# Fitting a minibinder to a LuxR-family regulator

The binder covers a mostly helical surface on a two-component transcriptional regulator of the LuxR family, from Gammaproteobacteria. Nonpolar side chains share this surface with serines and several acidic residues.

Target sequence: MSEKITIILVDDHILVRAGIRSLLESIANVEVIQESGDGIEALSLLRAHEPTLLILDISLPGLNGLEVARSVTKMKTKTKILMLSMHSDIEYVAKALTIGSHGYLMKESAVDELETAISTLMSDKQYIGKNIDLQMVDKLKGDSNQDSDLIELLTSRQRQILQLIAEGYSTREIALRMNVSIKTVETHRAHIMSRLNIFDIAGLVRFAIRSKLICLNEEPH

Starting binder, 63 residues: MSDDEEDLRAFRRVLRSLRDSSPDGEYAREYSAEILEAMLKRARRRGNRRLLRQMIRLLIRFF

Co-folded model of the target and the binder:
């Protein structure tokens, strides 16, 4: 049966996303139905559509790809999640798999592995890029550090607010972007600070970087 | 030199122009992005998967 594999593609690098789209469109029975460069917009598209496959960059503005994947898993749809990353950072691989992502692939490996990855995922099997050390990933799944434990104390909404703070948004801008009141943002910010025992913005930004909520090695925001 | 090698060389030349900091750089960068997308689409339409993969690899390494 030749049913279409519908894809939402999420990546904030316009030309890289165009390249990945061109790869996908060269594969039989694959259709990219939506694109986004923004994690918040991606969630809106995922609520409006039920794609067969979500191809998802980790480093996204507004709401990082791990948080997008976390939300999609809670939707309890049949959507498969393939994570893409610029790096083989083993900590990101371990987090993505723990969240429930079905595959993980380096972007540069997508050129050679994307069709195989899709075929594997459509067979209800996990796909992990060939250049990723699975033994090291399994070790990190068993390890925890203080910052990873602390970030999990926050709600998904609080992690999103923390990311927007670290990206330099004001309270008013966060409220507008998340479609909530300024008071709601202030309440969440106070809870974040209390739970993390961090009471200044510079401290929150440093924590966001240490916990890998945002990445320093990406293009400027 | 093969047609693919010439096409890849042209692609790389246009890709480098994305980093042009000259006074006309913003306009050149917009044109360059459109040209790069057109070259990707052309390689895909012709079924030249090897060239398409090489172009995409260059894009990923550039960013």
């Amino acid at each position: 049966m030749s049913e279409k594999i519908t894809i939402i593609l999420v990546d904030d690098h316009i030309l890289v996303r165009a390249g990945i789209r061109s790869l996908l469109e060269s594969i039989a029975n694959v259709e990219v139905i939506q694109e986004s460069g923004d994690g918040i917009e991606a969630l809106s598209l995922l609520r409006a559509h039920e794609p067969t496959l979500l191809i998802l960059d980790i480093s996204l503005p507004g709401l990082n790809g791990l948080e997008v994947a976390r939300s999609v898993t809670k939707m309890k749809t049949k959507t498969k999640i393939l994570m893409l990353s610029m790096h083989s950072d083993i900590e990101y691989v371990a987090k993505a798999l723990t969240i429930g992502s079905h595959g993980y692939l380096m972007k540069e490996s997508a050129v050679d592995e994307l069709e195989t990855a899709i075929s594997t995922l459509m067979s209800d099997k996990q796909y992990i890029g060939k250049n990723i050390d699975l033994q090291m990933v399994d070790k990190l799944k068993g390890d925890s550090n203080q910052d990873s434990d602390l970030i999990e104390l926050l709600t998904s909404r609080q992690r999103q607010i923390l990311q927007l703070i670290a990206e330099g948004y004001s309270t008013r801008e966060i409220a507008l972007r998340m479609n909530v009141s300024i008071k709601t943002v202030e309440t969440h910010r106070a809870h974040i600070m209390s739970r993390l025992n961090i009471f200044d913005i510079a401290g929150l930004v440093r924590f966001a970087i240490r916990s890998k909520l945002i990445c320093l090695n990406e293009e400027p925001h | 030199m093969s047609d693919d090698e010439e096409d890849l060389r042209a692609f790389r030349r246009v890709l480098r122009s994305l980093r042009d900091s000259s006074p006309d750089g913003e306009y050149a960068r917009e044109y360059s992005a459109e040209i790069l997308e057109a070259m990707l689409k052309r390689a895909r339409r012709r079924g030249n998967r090897r060239l398409l993969r090489q172009m995409i690899r260059l894009l990923i390494r550039f960013f």

The binder's second and third helices lie against the target stretch from Leu15 to Ser26, and the third also reaches target Met86 and the region from Lys107 to Glu115. All structures and outcomes here come from computational prediction, not from laboratory measurement. Each trial is compared with the current lead, the best design up to that point.

## Trial 1: L59E

Binder Leu59, in the third helix, rests against target Leu15. What happens when it becomes glutamate?

Result: The variant comes out behind in the prediction. It cannot be placed reliably on the target, plausibly because a charge is costly to bury beside a leucine.

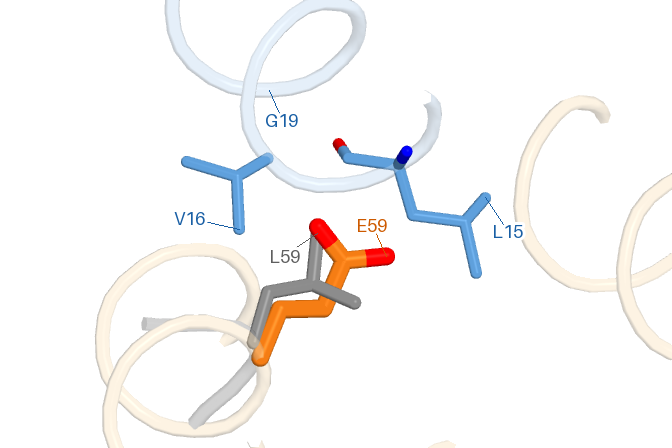
L59E overlaid on the earlier pose near target Leu15, Val16 and Gly19, with the old side chain gray, the new one orange and target residues blue. Only one of the repeated predictions is pictured each time, with dashes for its possible hydrogen bonds; the description keeps to bonds found in a majority of the models.

## Trial 2: L59R

How does arginine fare in place of the same Leu59, next to target Leu15?

Result: The modelled interface deteriorates, and the starting design stays. Placement is again uncertain. Losses with both charges suggest that this spot prefers a nonpolar side chain.

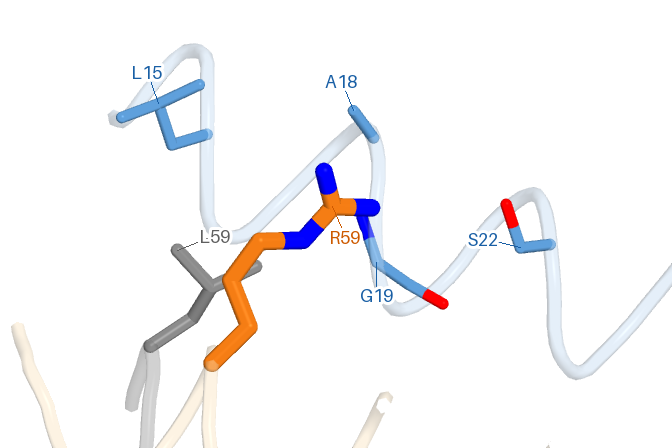
L59R with target Leu15, Ala18, Gly19 and Ser22.

## Trial 3: R49Q

Binder Arg49, in the third helix, forms a salt bridge with target Glu115 and a hydrogen bond to the backbone of target Ser26. What does neutral glutamine do here?

Result: The prediction is essentially level, so Arg49 stays. Gln49 hydrogen-bonds to Ser26 without the salt bridge, which therefore seems dispensable.

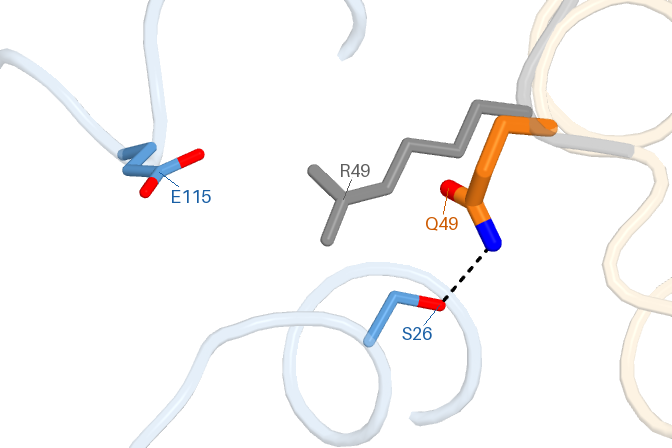
R49Q with target Ser26 and Glu115.

## Trial 4: R44A, R53Y and L59S

Binder Arg44, in the second helix, touches target Ser22 and pairs with Glu25. Binder Arg53, in the third, touches target Val111 and hydrogen-bonds to its backbone, while Leu59 meets target Leu15. What follows from swapping all three?

Result: The modelled interaction gets weaker, and no dependable arrangement emerges. Polar serine at 59 fits the earlier losses, but any of the swaps could contribute.

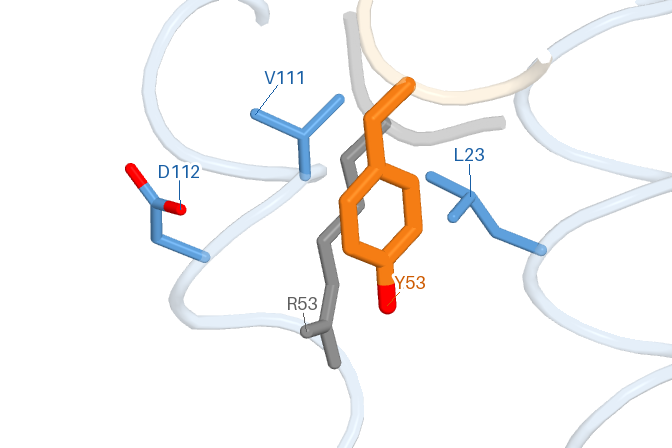
R53Y with target Leu23, Val111 and Asp112.

## Trial 5: R53K

Lysine keeps the positive charge of binder Arg53 with a smaller tip. Does that matter beside target Val111?

Result: The modelled interface improves, and R53K enters the current lead. Lys53 keeps the Val111 contact and backbone hydrogen bond and also reaches target Leu23. Elsewhere, binder Leu40 meets target Ala18 and Gly19, and binder Arg49 gains a hydrogen bond to target Ser26. The slimmer side chain may let the helices settle more snugly.

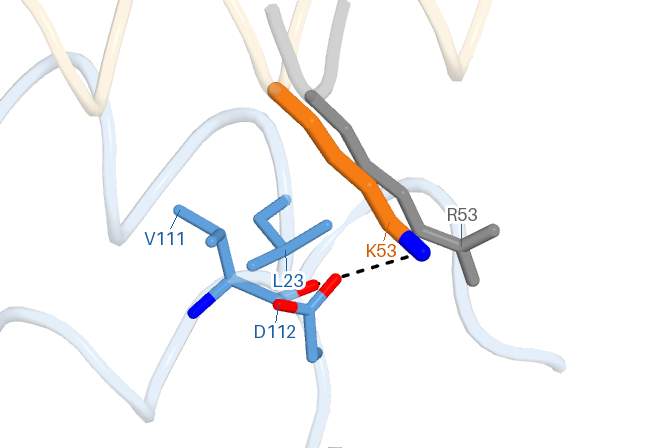
R53K with target Leu23, Val111 and Asp112.

## Trial 6: R19W, R44H and R57S

Binder Arg19, in the first helix, has no lasting target contact. Arg44 meets target Ser22 and Glu25, and binder Arg57, in the third helix, touches target Val111 and pairs with Asp112. What does replacing these arginines do?

Result: The design falls behind in the prediction and has no trustworthy placement. Removing the partners of both Glu25 and Asp112 is a possible cause, though the swaps cannot be separated.

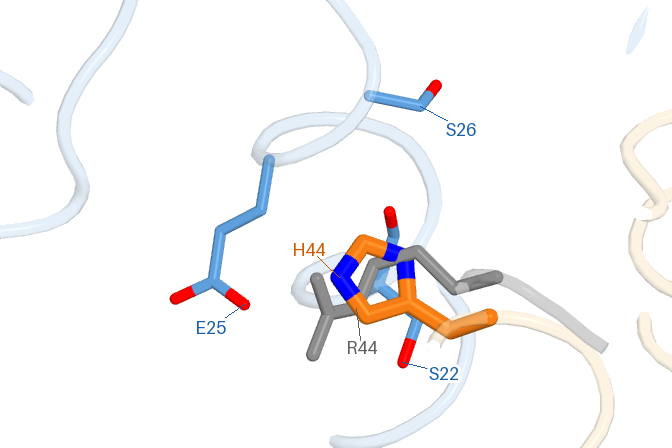
R44H with target Ser22, Glu25 and Ser26.

## Trial 7: I56T

Binder Ile56, in the third helix, sits against target Gly19, Leu23 and Val111. How does smaller, more polar threonine compare?

Result: The modelled interaction gets stronger, and I56T is carried forward. Thr56 keeps those neighbours and hydrogen-bonds to the Gly19 backbone, while binder Glu37 shifts from target Ala18 to Leu15. Glycine leaves its backbone accessible, which probably lets the hydroxyl find a partner in otherwise nonpolar surroundings.

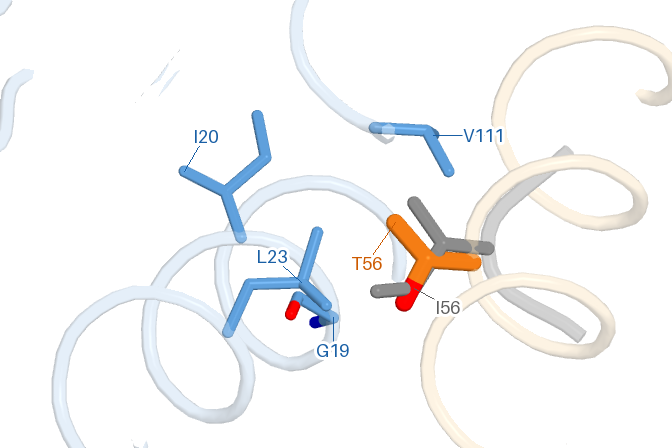
I56T with target Gly19, Ile20, Leu23 and Val111.

## Trial 8: L18Y

Binder Leu18, in the first helix, only grazes target Leu15. What comes of a larger tyrosine?

Result: The modelled interface holds steady, and the swap is not kept. Tyr18 does lean on Leu15, but an added contact need not bring a gain.

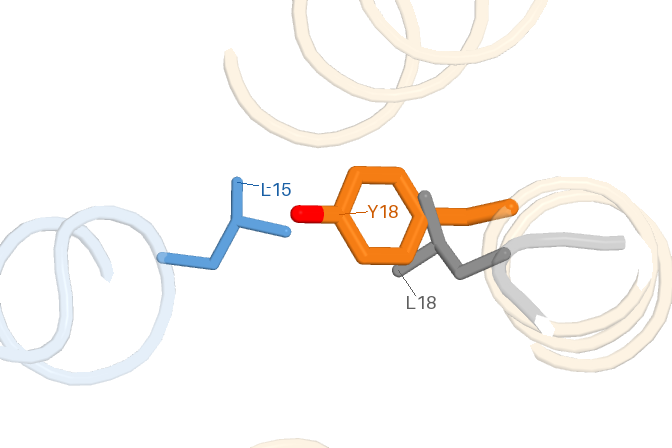
L18Y with target Leu15.

## Trial 9: A33G, R44F and L52H

In the binder's second helix, Ala33 touches target Leu15, and Arg44 meets target Ser22 and both the charge and backbone of Glu25. Binder Leu52, in the third, also touches Ser22. How do these swaps fare together?

Result: The variant comes out far behind in the prediction. Gly33 scarcely reaches Leu15, Phe44 retains only Ser22, and His52 lies against target Gly19, Ser22 and Leu23. Despite new contacts from binder Ile60 and Arg61, target Gly19 loses its contact with Leu40 and its hydrogen bond with Thr56, and binder Arg49 loses its salt bridge. Histidine may crowd the Gly19 area, and glycine may loosen the helix.

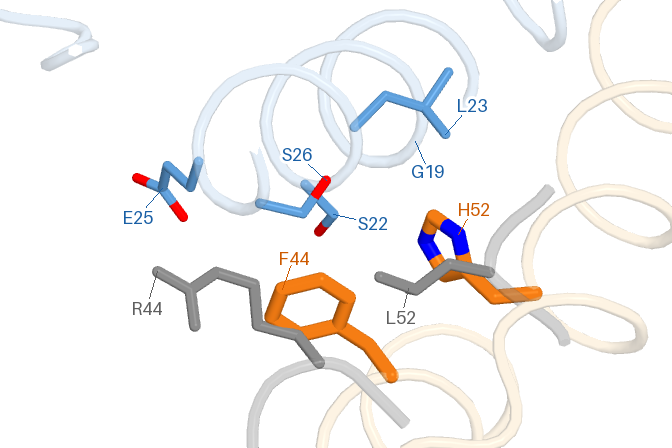
R44F and L52H with target Gly19, Ser22, Leu23, Glu25 and Ser26.

## Trial 10: R44F

What if phenylalanine replaces binder Arg44, beside target Ser22 and Glu25, with no other swap?

Result: The prediction is about even, and Arg44 remains. Phe44 lies across target Ser22, Glu25 and Ser26, perhaps offsetting the lost polar bonds, while binder Glu37 leaves target Leu15. R44F alone thus does not explain the previous loss.

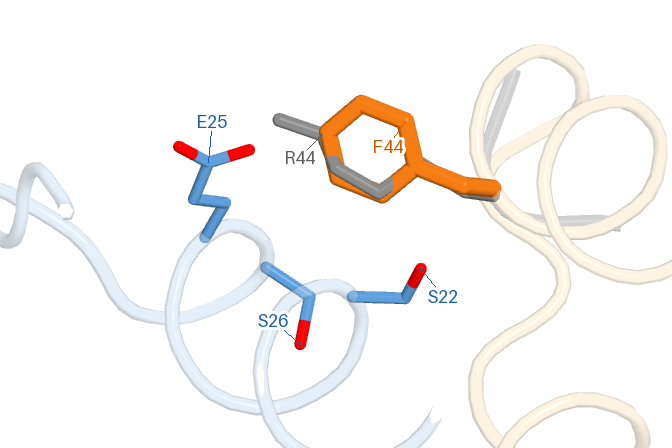
R44F with target Ser22, Glu25 and Ser26.

## Trial 11: S2T, L36N and F62R

Binder Leu36, in the second helix, touches target Leu15. Binder Ser2, in a loop, and Phe62, in the third helix, make no consistent target contact. What is the effect of changing them together?

Result: The modelled interface deteriorates sharply. Asn36 still touches Leu15 and the other two remain unengaged, so the contacts do not explain it. A polar amide may suit Leu15 poorly, or the binder's own fold may suffer.

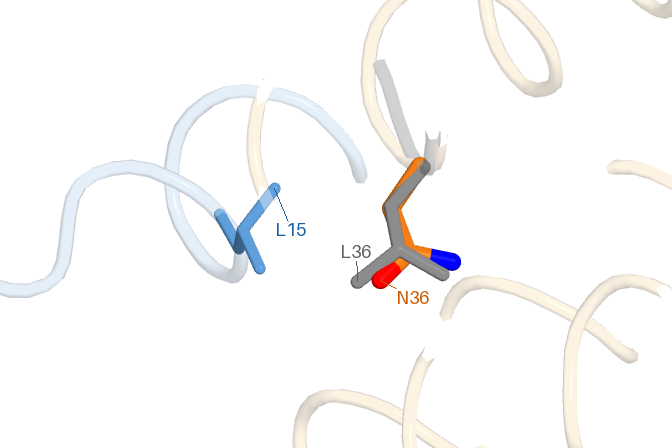
L36N with target Leu15.

## Trial 12: L52F, L59V and F63M

Binder Leu52 touches target Ser22. Binder Leu59 and the terminal Phe63 cover target Leu15 and Val16, with Phe63 also reaching target His13. What happens when all three change but stay nonpolar?

Result: The modelled interaction gets much weaker, leaving the binder's position unresolved. Size and shape seem to matter as well as hydrophobicity, though no single swap can be blamed.

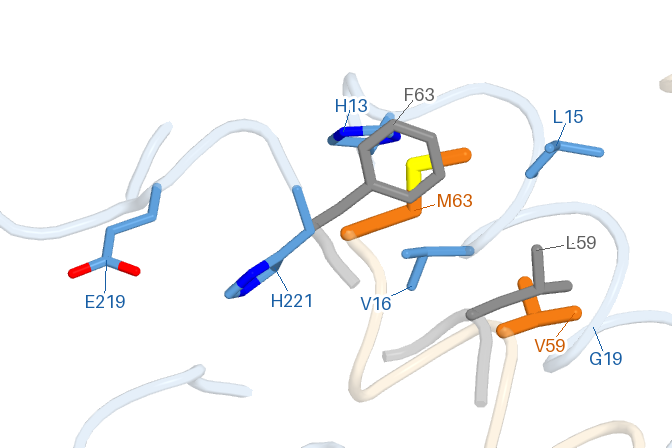
F63M and L59V with target His13, Leu15, Val16, Gly19, Glu219 and His221.

## Trial 13: A33M

Binder Ala33 offers target Leu15 just a methyl group. How does a long, flexible methionine compare?

Result: Little changes in the prediction, and the current lead stands. Met33 touches target Ile14 as well as Leu15, while binder Glu37 loses Leu15, possibly an even trade.

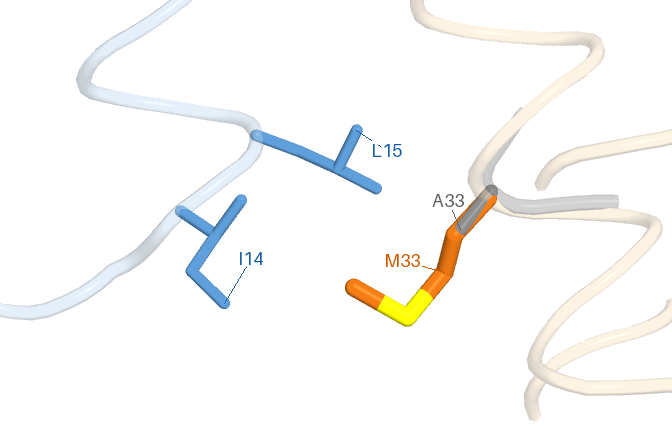
A33M with target Ile14 and Leu15.

## Trial 14: A33M, L52I and K53I

In the current lead, Ala33, Leu52 and Lys53 touch target Leu15, Ser22 and Val111, respectively. What does the methionine do alongside two isoleucines?

Result: This combination comes out behind in the prediction. Those contacts persist and both isoleucines reach target Leu23, so contacts alone give no explanation. Since A33M was neutral, suspicion falls on the isoleucines, whose branching near the backbone may suit this helix less well.

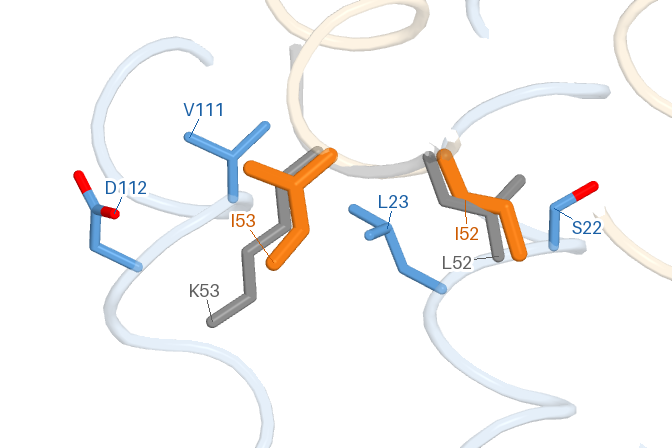
L52I and K53I with target Ser22, Leu23, Val111 and Asp112.

## Trial 15: A28V, A33R and E37L

In the binder's second helix, Ala28 has no regular target contact, while Ala33 and Glu37 touch target Leu15. How does this set fare?

Result: The modelled interface improves, and all three swaps join the current lead. Val28 stays off the target, and Arg33 and Leu37 both touch Leu15. Leucine is plausibly a better neighbour for it than charged glutamate, but the gain belongs to the set.

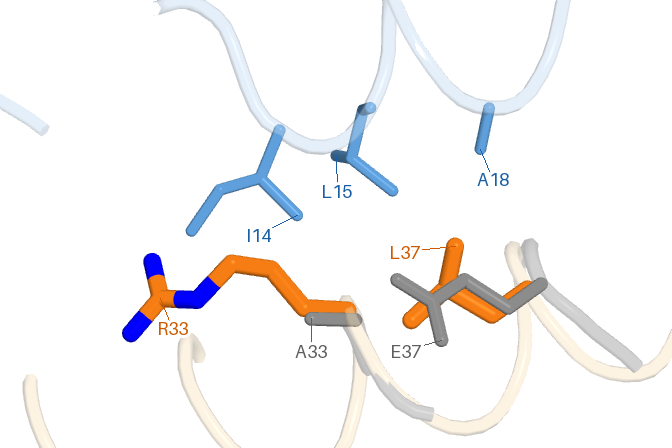
E37L and A33R with target Ile14, Leu15 and Ala18.

## The final design: A28V, A33R, E37L, R53K and I56T

The best design overall comes from trial 15. It comes out far ahead of the start in the prediction, and its interface is modelled with confidence.

Final sequence: MSDDEEDLRAFRRVLRSLRDSSPDGEYVREYSREILLAMLKRARRRGNRRLLKQMTRLLIRFF

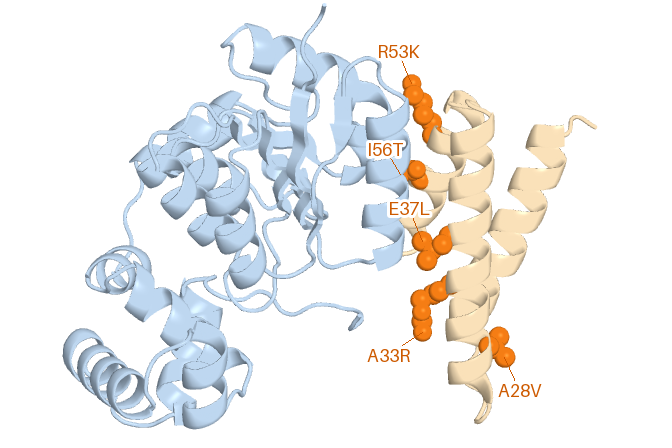
The final complex, with the target pale blue, the binder pale orange and side chains that differ from the start as orange spheres.

## What this target wants from a binder

The predictions favor a nonpolar cover over target Leu15 and Val16, supplied by binder Leu36, Leu37, Leu59 and Phe63. Nearby, binder position 33 accepts long side chains.

Around target Gly19, Ser22, Leu23 and Val111, they favor a close fit: leucines at binder positions 40 and 52, lysine at 53, and a threonine at 56 that hydrogen-bonds to the Gly19 backbone. Binder Ile60 adds contact with target Met86, Lys107 and Glu108.

Binder Arg49, Arg57 and Arg61 pair with target Glu115, Asp112 and Glu108, although the charge at binder position 44 or 49 can be removed singly with little predicted effect.

The clearest thing to avoid is a charge at binder position 59. On the less certain evidence of combined swaps, the predictions also discourage making position 36 polar, removing several interface arginines at once, and reshaping Leu52, Leu59 and Phe63.